# Residue replacements in an antibody Fv against an archaeal SCP2 domain

The surface covered by the starting antibody Fv consisted of helices and an adjoining loop of an archaeal SCP2 domain-containing protein, and it mixed hydrophobic side chains with polar and charged ones. Binding was never measured; all structures and outcomes were computational predictions.

Target: MGSRDVLASIVEKVNSSGIGEKELSGFNKTFQFKVSDASPFYVKIENGKVSLNDGEAQSPSATISATDALLTDLFNGKVDAVAAFMQGKLRVSGDIFSAQKLTSIVGKYRK

Starting design: VH: QVQLVQSGAEVKKPGSSVKVSCKASGGTFIIVYVHWVRQAPGQGLEWIGRIGLNFGGTNYNQKFKGRATITADKSTSTAYMELSSLRSEDTAVYYCARFEFDFKTVSLYWGQGTLVTVSS VL: QIQLTQSPSSLSASVGDRVTITCSASSSVYSVYWYQQKPGKAPKAWIYYTNILASGVPSRFSGSGSGTDYTLTISSLQPEDFATYYCQQSYYTPYTFGGGTKVEIK

This is the structural model for those sequences.
């Protein structure tokens, strides 16, 4: 199961929770994932809803670059994001602070 | 430099709970994790868990999940660790350790430690 | 979870000696931290991310390694260096510590 599939499960939990709408209503951001060994995908958060989309976004708020295996481990909470960033395994460009909020959302709903 | 001050030593009976505090003075808005680590007398270090103050939520060593609760109050710059159902084996010095990261550099500060003694 | 095995568990050395402490992980990690702890005191951050000295750490200390095998080296041991040294991995959760290496006066 790859990183996209793990994230899709988390996105479904966010959308079905009902709480996501309130927590995310003012948070309109797009996060591009550039996966060095798999197809790219992006997450769009808009009007309290989260969508997972194949390919490349027009104007992403932040771009996250990593291997598929690393993203899978990050989404499952097995790897520390700051450690991966410091080791150059995880690269983030654009709005780094919004990308950190994504980390919190993933952590909250990964169960 | 960030300074961490922990609450004072505690003597507890088996089956009770303890809550240790860790107040930071100094520091600015950056990525902050507060870890809790314990050290039994004459023993090594054992990670209990951590909390991200703005991001990252909580993460626990499975050994303590169900007994340890880590919380934080950002308005007072204070983190807390509560350990329930205490046993004599929980006798240790409990440390907070504050990890700060500004996307370039890392700083890690340790509190002075809080001795928790569990005895009847 | 990742187990870290430090070797040796203790050693005796004289001032001026070269000291090498090893930290071996049960599976590959990308970096370790090192801490110095003196009796009755809290640990101090000593080396970040395998080889980055914390502020105020003397240049006689160095760290190296990759994968499963990491080392802390003291090029010329000084009286203030007698302490217990711990490695820690913080890449994979749960975070884990080595058992420590006590450096004592010979």
């Amino acid at each position: 199961m790859g990183s996209r599939d793990v994230l899709a499960s988390i996105v479904e939990k966010v959308n079905s929770s009902g709480i996501g709408e309130k927590e995310l209503s003012g948070f309109n951001k797009t996060f591009q994932f550039k996966v060095s060994d798999a197809s790219p995908f992006y997450v769009k958060i808009e009007n309290g809803k989260v969508s997972l989309n194949d390919g490349e976004a027009q104007s992403p708020s932040a771009t996250i670059s990593a291997t598929d295996a690393l993203l899978t481990d990050l989404f499952n909470g097995k790897v520390d994001a700051v450690a991966a960033f410091m080791q150059g395994k995880l690269r983030v460009s654009g709005d780094i602070f919004s990308a950190q909020k994504l980390t919190s959302i993933v952590g909250k709903y990964r169960k | 430099q960030v300074q961490l001050v922990q609450s004072g030593a505690e003597v507890k009976k088996p089956g009770s709970s303890v809550k240790v505090s860790c107040k930071a003075s100094g520091g600015t808005f950056i990525i902050v994790y507060v870890h809790w680590v314990r050290q039994a007398p004459g023993q090594g270090l054992e990670w209990i868990g951590r909390i991200g103050l703005n991001f990252g939520g909580t993460n626990y060593n499975q050994k303590f999940k169900g007994r340890a609760t880590i919380t934080a109050d950002k308005s007072t710059s204070t983190a807390y660790m509560e350990l329930s159902s205490l046993r004599s084996e929980d006798t240790a010095v409990y440390y907070c350790a504050r990890f700060e990261f500004d996307f370039k550099t890392v700083s890690l500060y340790w509190g002075q430690g809080t001795l928790v003694t569990v005895s009847s | 979870q990742i187990q870290l095995t430090q070797s040796p568990s203790s050693l005796s050395a004289s001032v001026g000696d070269r000291v090498t402490i090893t930290c071996s992980a049960s599976s590959s990690v990308y970096s370790v931290y090192w801490y110095q702890q003196k009796p009755g005191k809290a640990p101090k951050a000593w080396i970040y991310y395998t080889n980055i000295l914390a502020s105020g750490v003397p240049s006689r200390f160095s760290g190296s390694g990759s994968g499963t095998d990491y080392t802390l080296t003291i090029s010329s041991l000084q009286p203030e260096d007698f302490a217990t040294y711990y490695c820690q991995q913080s890449y994979y959760t749960p975070y884990t510590f080595g058992g420590g290496t006590k450096v004592e006066i010979k």

Residues were numbered sequentially along each chain. The heavy-chain loops met target V82, F85, M86 and the helix spanning I96 to S104, while the light-chain loops lay along target G77 to K89. Each design was made from, and compared with, the best so far, called the working design.

Design 1. Heavy-chain F29→L replaced a CDR-H1 residue that had no persistent target contact. The replacement was predicted to enhance affinity and was carried forward. L29 made no lasting contact either, so any effect was presumably indirect. Among several shifts elsewhere, heavy-chain R50 gained a salt bridge to target D80, while heavy-chain Y33 lost contact with target V82.

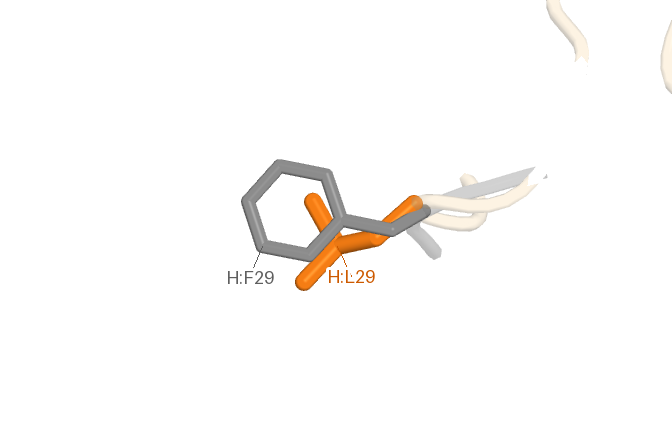
Heavy-chain F29→L is shown with the old side chain gray and the new one orange; target residues, blue in close-ups, are too distant to appear. Dashes in these pictures mark polar contacts in a single prediction; the text goes by what most predictions agree on, which may be fewer bonds.

Design 2. Heavy-chain R50→S and G57→L in CDR-H2 were combined with light-chain Y92→A in CDR-L3. The original residues had, respectively, paired with target D80, grazed S104 and rested on V79. Modelling suggested severely hindered recognition. No reliable bound arrangement emerged; loss of the salt bridge, loss of the ring or crowding by leucine could each have contributed.

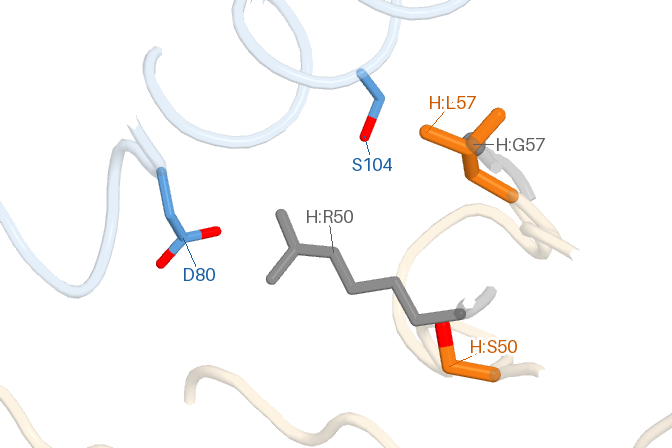
Heavy-chain G57→L and R50→S are shown with target D80 and S104.

Design 3. Heavy-chain I31→Y, F55→Y and F103→W enlarged a residue in each heavy-chain CDR. I31 had touched target Q100, F55 target F97, Q100, K101 and S104, and F103 target I96. The prediction placed this design far below the working design. The complex could not be modelled with confidence. This helix may leave little room for larger, more polar groups, although no replacement was individually implicated.

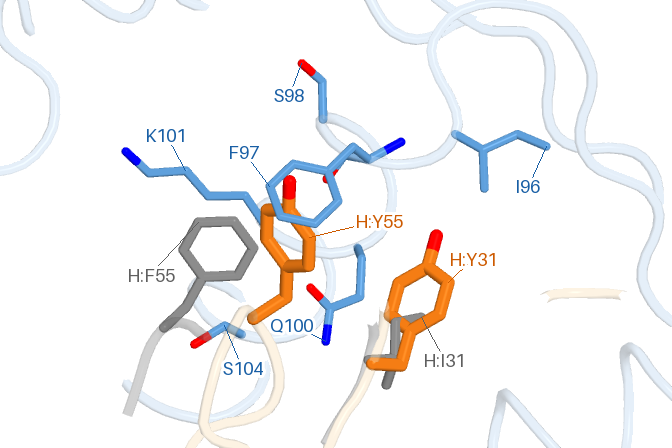
Heavy-chain F55→Y and I31→Y are laid onto the earlier pose beside target I96, F97, Q100, K101 and S104.

Design 4. Light-chain Y30→E put a carboxylate in place of a CDR-L1 ring that lay against target Q87 and K89. The mutant was expected to bind far less avidly than the working design. Its position on the target was uncertain. Any attraction to the lysine apparently could not substitute for the ring's broad packing surface.

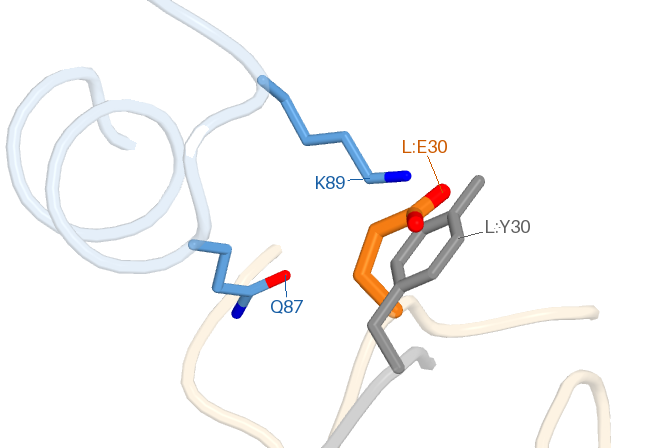
Light-chain Y30→E is shown with target Q87 and K89.

Design 5. Heavy-chain I31→S shortened the CDR-H1 side chain resting on target Q100. This was computed to be a strongly affinity-reducing change. No dependable pose was obtained, but small, polar serine plausibly lacked the bulk to cover the glutamine or support the loop.

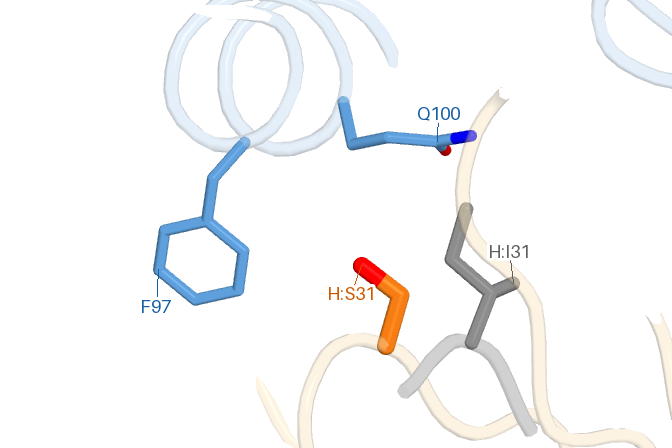
Heavy-chain I31→S is shown with target F97 and Q100.

Design 6. Light-chain T93→L replaced a CDR-L3 residue hydrogen-bonded to the backbone of target G77 and K78. The model suggested greatly enhanced recognition, and the replacement was kept. L93 retained the backbone bond to target K78 but lost the bond to G77, and heavy-chain F103 regained contact with target F85. Leucine may have suited the surface near target V79, though these contacts hardly explained so large a gain.

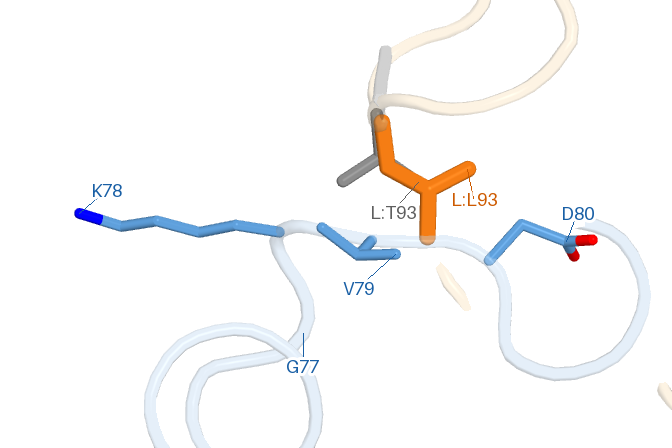
Light-chain T93→L is shown with target G77, K78, V79 and D80.

Design 7. Heavy-chain N59→D and F101→L accompanied light-chain Y30→F. N59 had brushed target R110, F101 in CDR-H3 had covered target V82, F85 and M86, and Y30 had met target Q87 and K89. Predicted binding fell below that of the working design. Light-chain F30 kept its partners, but heavy-chain L101 reached only target M86, and heavy-chain F103 lost target F85 and I96. Thinner hydrophobic coverage was a likely cause, despite new contacts elsewhere.

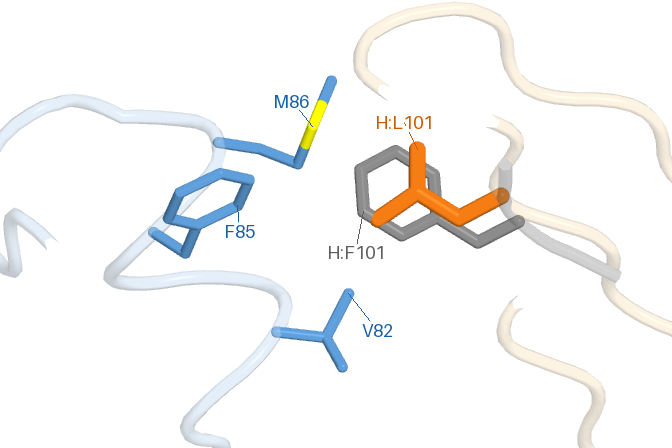
Heavy-chain F101→L is shown with target V82, F85 and M86.

Design 8. Heavy-chain G56→L added a side chain where CDR-H2 had skimmed target S104. The mutant was predicted to bind less avidly than the working design. L56 reached target Q100, while neighbouring heavy-chain F55 lost target F97 and Q100, suggesting that leucine displaced a more useful ring.

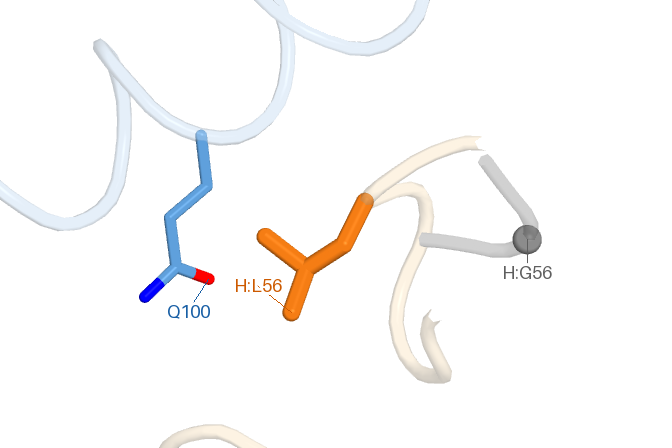
Heavy-chain G56→L is shown near target Q100, with the old binder laid onto the new pose.

Design 9. Heavy-chain N59→D was tested alone, at CDR-H2's marginal contact with target R110. The change was approximately neutral for predicted affinity and was not retained. D59 formed a salt bridge with that arginine, perhaps offset by the cost of stripping water from both charges. The loss in design 7 therefore probably involved its other replacements.

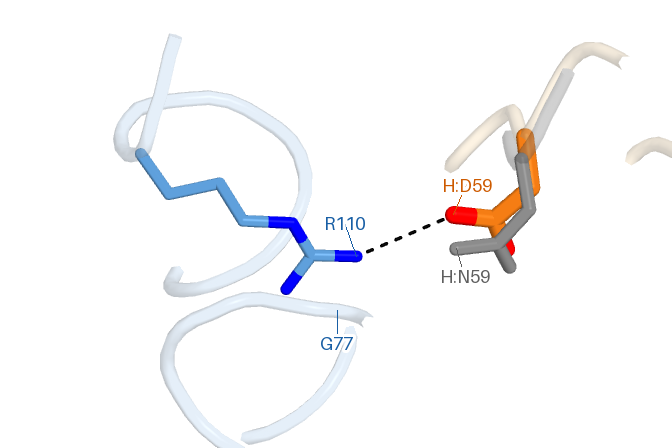
Heavy-chain N59→D is shown with target G77 and R110.

Design 10. Heavy-chain R50→K and G52→D were combined with light-chain Y92→W. R50 had paired with target D80, G52 in CDR-H2 had no stable partner, and Y92 had lain on target V79. Modelling indicated enhanced recognition, and all three entered the working design. K50 and W92 preserved the earlier contacts, while D52 hydrogen-bonded to target Q100. Heavy-chain L29 and F103 also reached target F97, and heavy-chain Y33 returned to target V82. The added bond and broader packing may both have helped, but individual contributions were not separated.

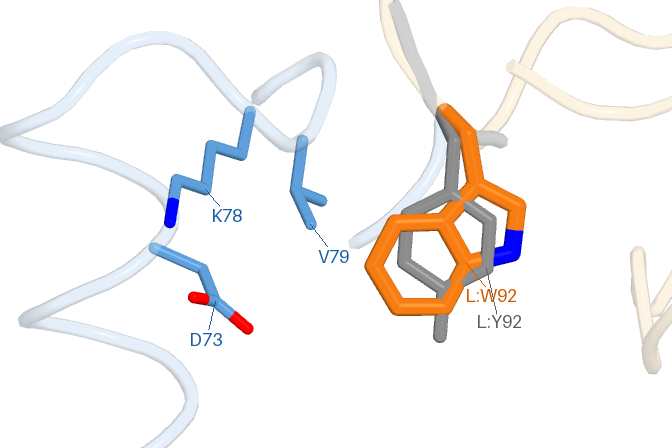
Light-chain Y92→W is shown with target D73, K78 and V79.

Design 11. Heavy-chain D52→N removed the charge from the residue bonded to target Q100. The prediction put it about level with the working design, which kept D52. Asparagine preserved the hydrogen bond as nearby contacts shifted, so a negative charge appeared unnecessary here.

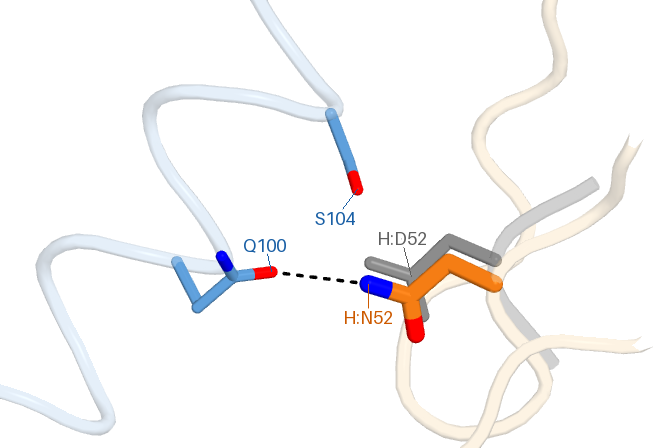
Heavy-chain D52→N is shown with target Q100 and S104.

Design 12. Light-chain Y91→F removed the hydroxyl from a CDR-L3 residue that contacted target V79, A83, A84 and K89 and shared a backbone hydrogen bond with D80. The mutant was expected to bind much as the working design did and was not adopted. F91 kept all these contacts and added target Q87, suggesting that the hydroxyl was dispensable.

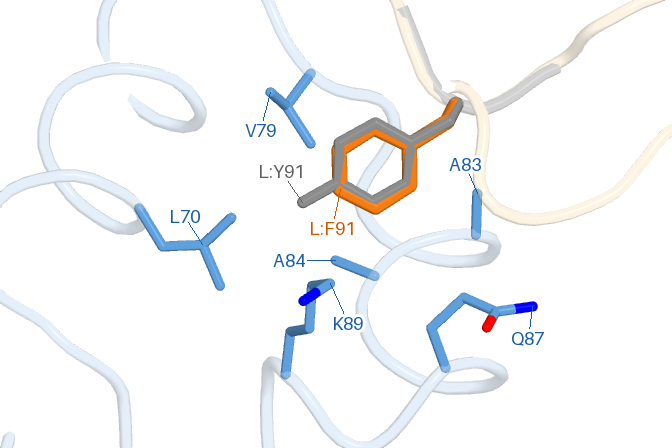
Light-chain Y91→F is shown with target L70, V79, A83, A84, Q87 and K89.

Design 13. Heavy-chain I30→M and F103→L were joined by light-chain Y91→L. I30 had grazed target F97, F103 had spanned target F85, I96 and F97, and Y91 had occupied the patch just described. The combination was predicted to reduce affinity sharply. M30 settled against target F97, but L103 retained only target I96, and L91 lost target V79 and K89. Leucine probably covered too little surface at one or both formerly aromatic positions.

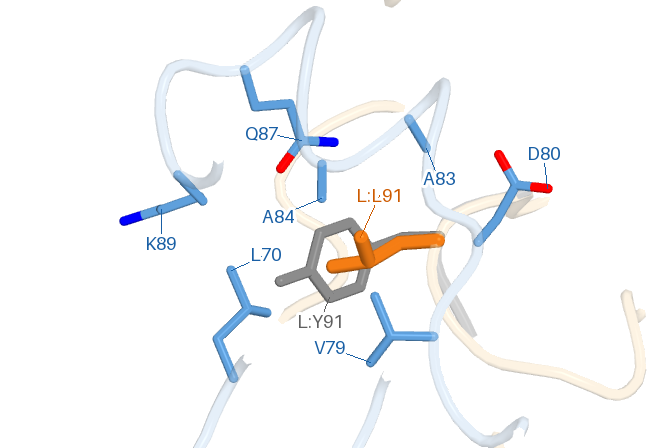
Light-chain Y91→L is shown with target V79, D80, A83, A84 and K89 among its neighbours.

Design 14. Light-chain Y91→W enlarged the ring lying over target V79, A83, A84 and K89. The model suggested little effect on recognition, and tyrosine stayed. W91 additionally reached target L70 and Q87, while heavy-chain Y33 lost target V82. The site seemed to accept a larger aromatic group without rewarding it.

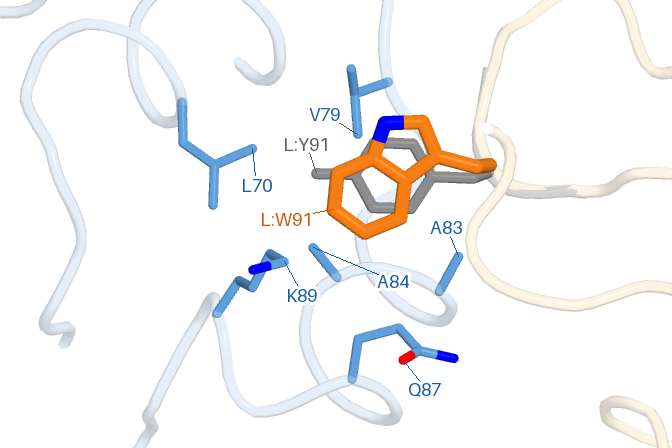
Light-chain Y91→W is shown with target L70, V79, A83, A84, Q87 and K89.

Design 15. Heavy-chain Y33→R replaced a CDR-H1 residue that leaned on target V82 and hydrogen-bonded to Q100. Its computed binding ranked below that of the working design. R33 still touched target V82 and formed a salt bridge with D80, but the Q100 bond and the bridge from heavy-chain K50 disappeared. Arginine apparently competed for a charge that already had a partner.

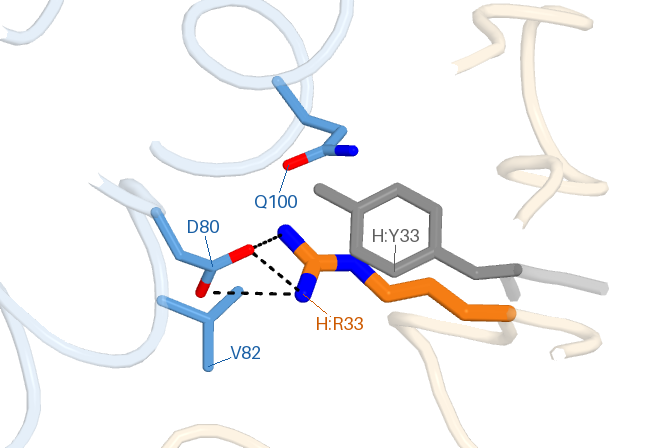
Heavy-chain Y33→R is shown with target D80, V82 and Q100.

Design 16. Heavy-chain F55→N replaced the CDR-H2 ring lying across target F97, Q100, K101 and S104. The mutant was expected to bind less avidly than the working design. N55 touched only target S104, and heavy-chain G57 lost its backbone hydrogen bond to that serine. The small amide was probably unable to span the helix face.

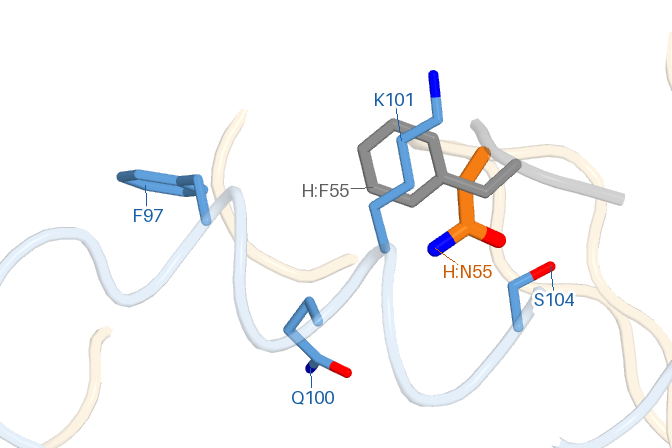
Heavy-chain F55→N is shown with target F97, Q100, K101 and S104.

Design 10 was the best overall, with a confidently modelled interface and predicted binding far better than at the start. It carried heavy-chain F29→L, R50→K and G52→D, and light-chain Y92→W and T93→L.

Final design: VH: QVQLVQSGAEVKKPGSSVKVSCKASGGTLIIVYVHWVRQAPGQGLEWIGKIDLNFGGTNYNQKFKGRATITADKSTSTAYMELSSLRSEDTAVYYCARFEFDFKTVSLYWGQGTLVTVSS VL: QIQLTQSPSSLSASVGDRVTITCSASSSVYSVYWYQQKPGKAPKAWIYYTNILASGVPSRFSGSGSGTDYTLTISSLQPEDFATYYCQQSYWLPYTFGGGTKVEIK

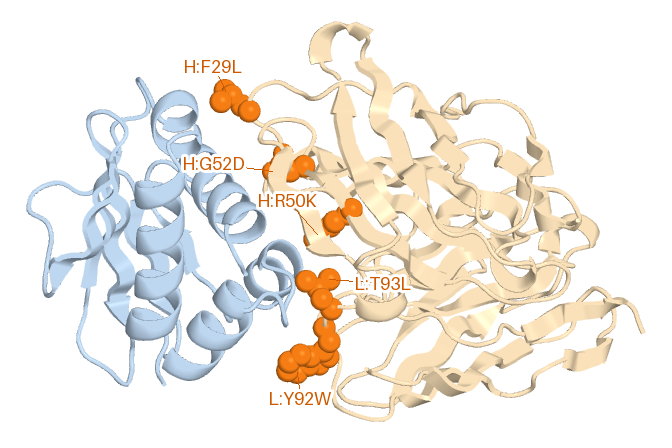
The final complex is shown with the target pale blue, the binder pale orange and side chains that differ from the start as orange spheres.

Overall, the predictions favored aromatic coverage of the target's helices: heavy-chain F101 and F103 over target V82, F85, M86, I96 and F97, heavy-chain F55 across target F97 to S104, and a ring at light-chain position 30 against target Q87 and K89. Tyrosine, phenylalanine and tryptophan served about equally at light-chain position 91. Support for F101 and F103 came only from combined replacements. Aliphatic residues were favored at heavy-chain positions 29 and 31 and at light-chain position 93, whose leucine joined light-chain W92 on target V79 in the final model.

The favored polar arrangement gave target D80 a positive partner at heavy-chain position 50 and a hydrogen bond from light-chain Y95, while heavy-chain Y33 and either D52 or N52 bonded to target Q100. An extra salt bridge to target R110 brought no predicted gain. The predictions argued against exchanging packing residues for smaller polar ones, adding bulk at heavy-chain G56, or placing a competing positive charge beside target D80.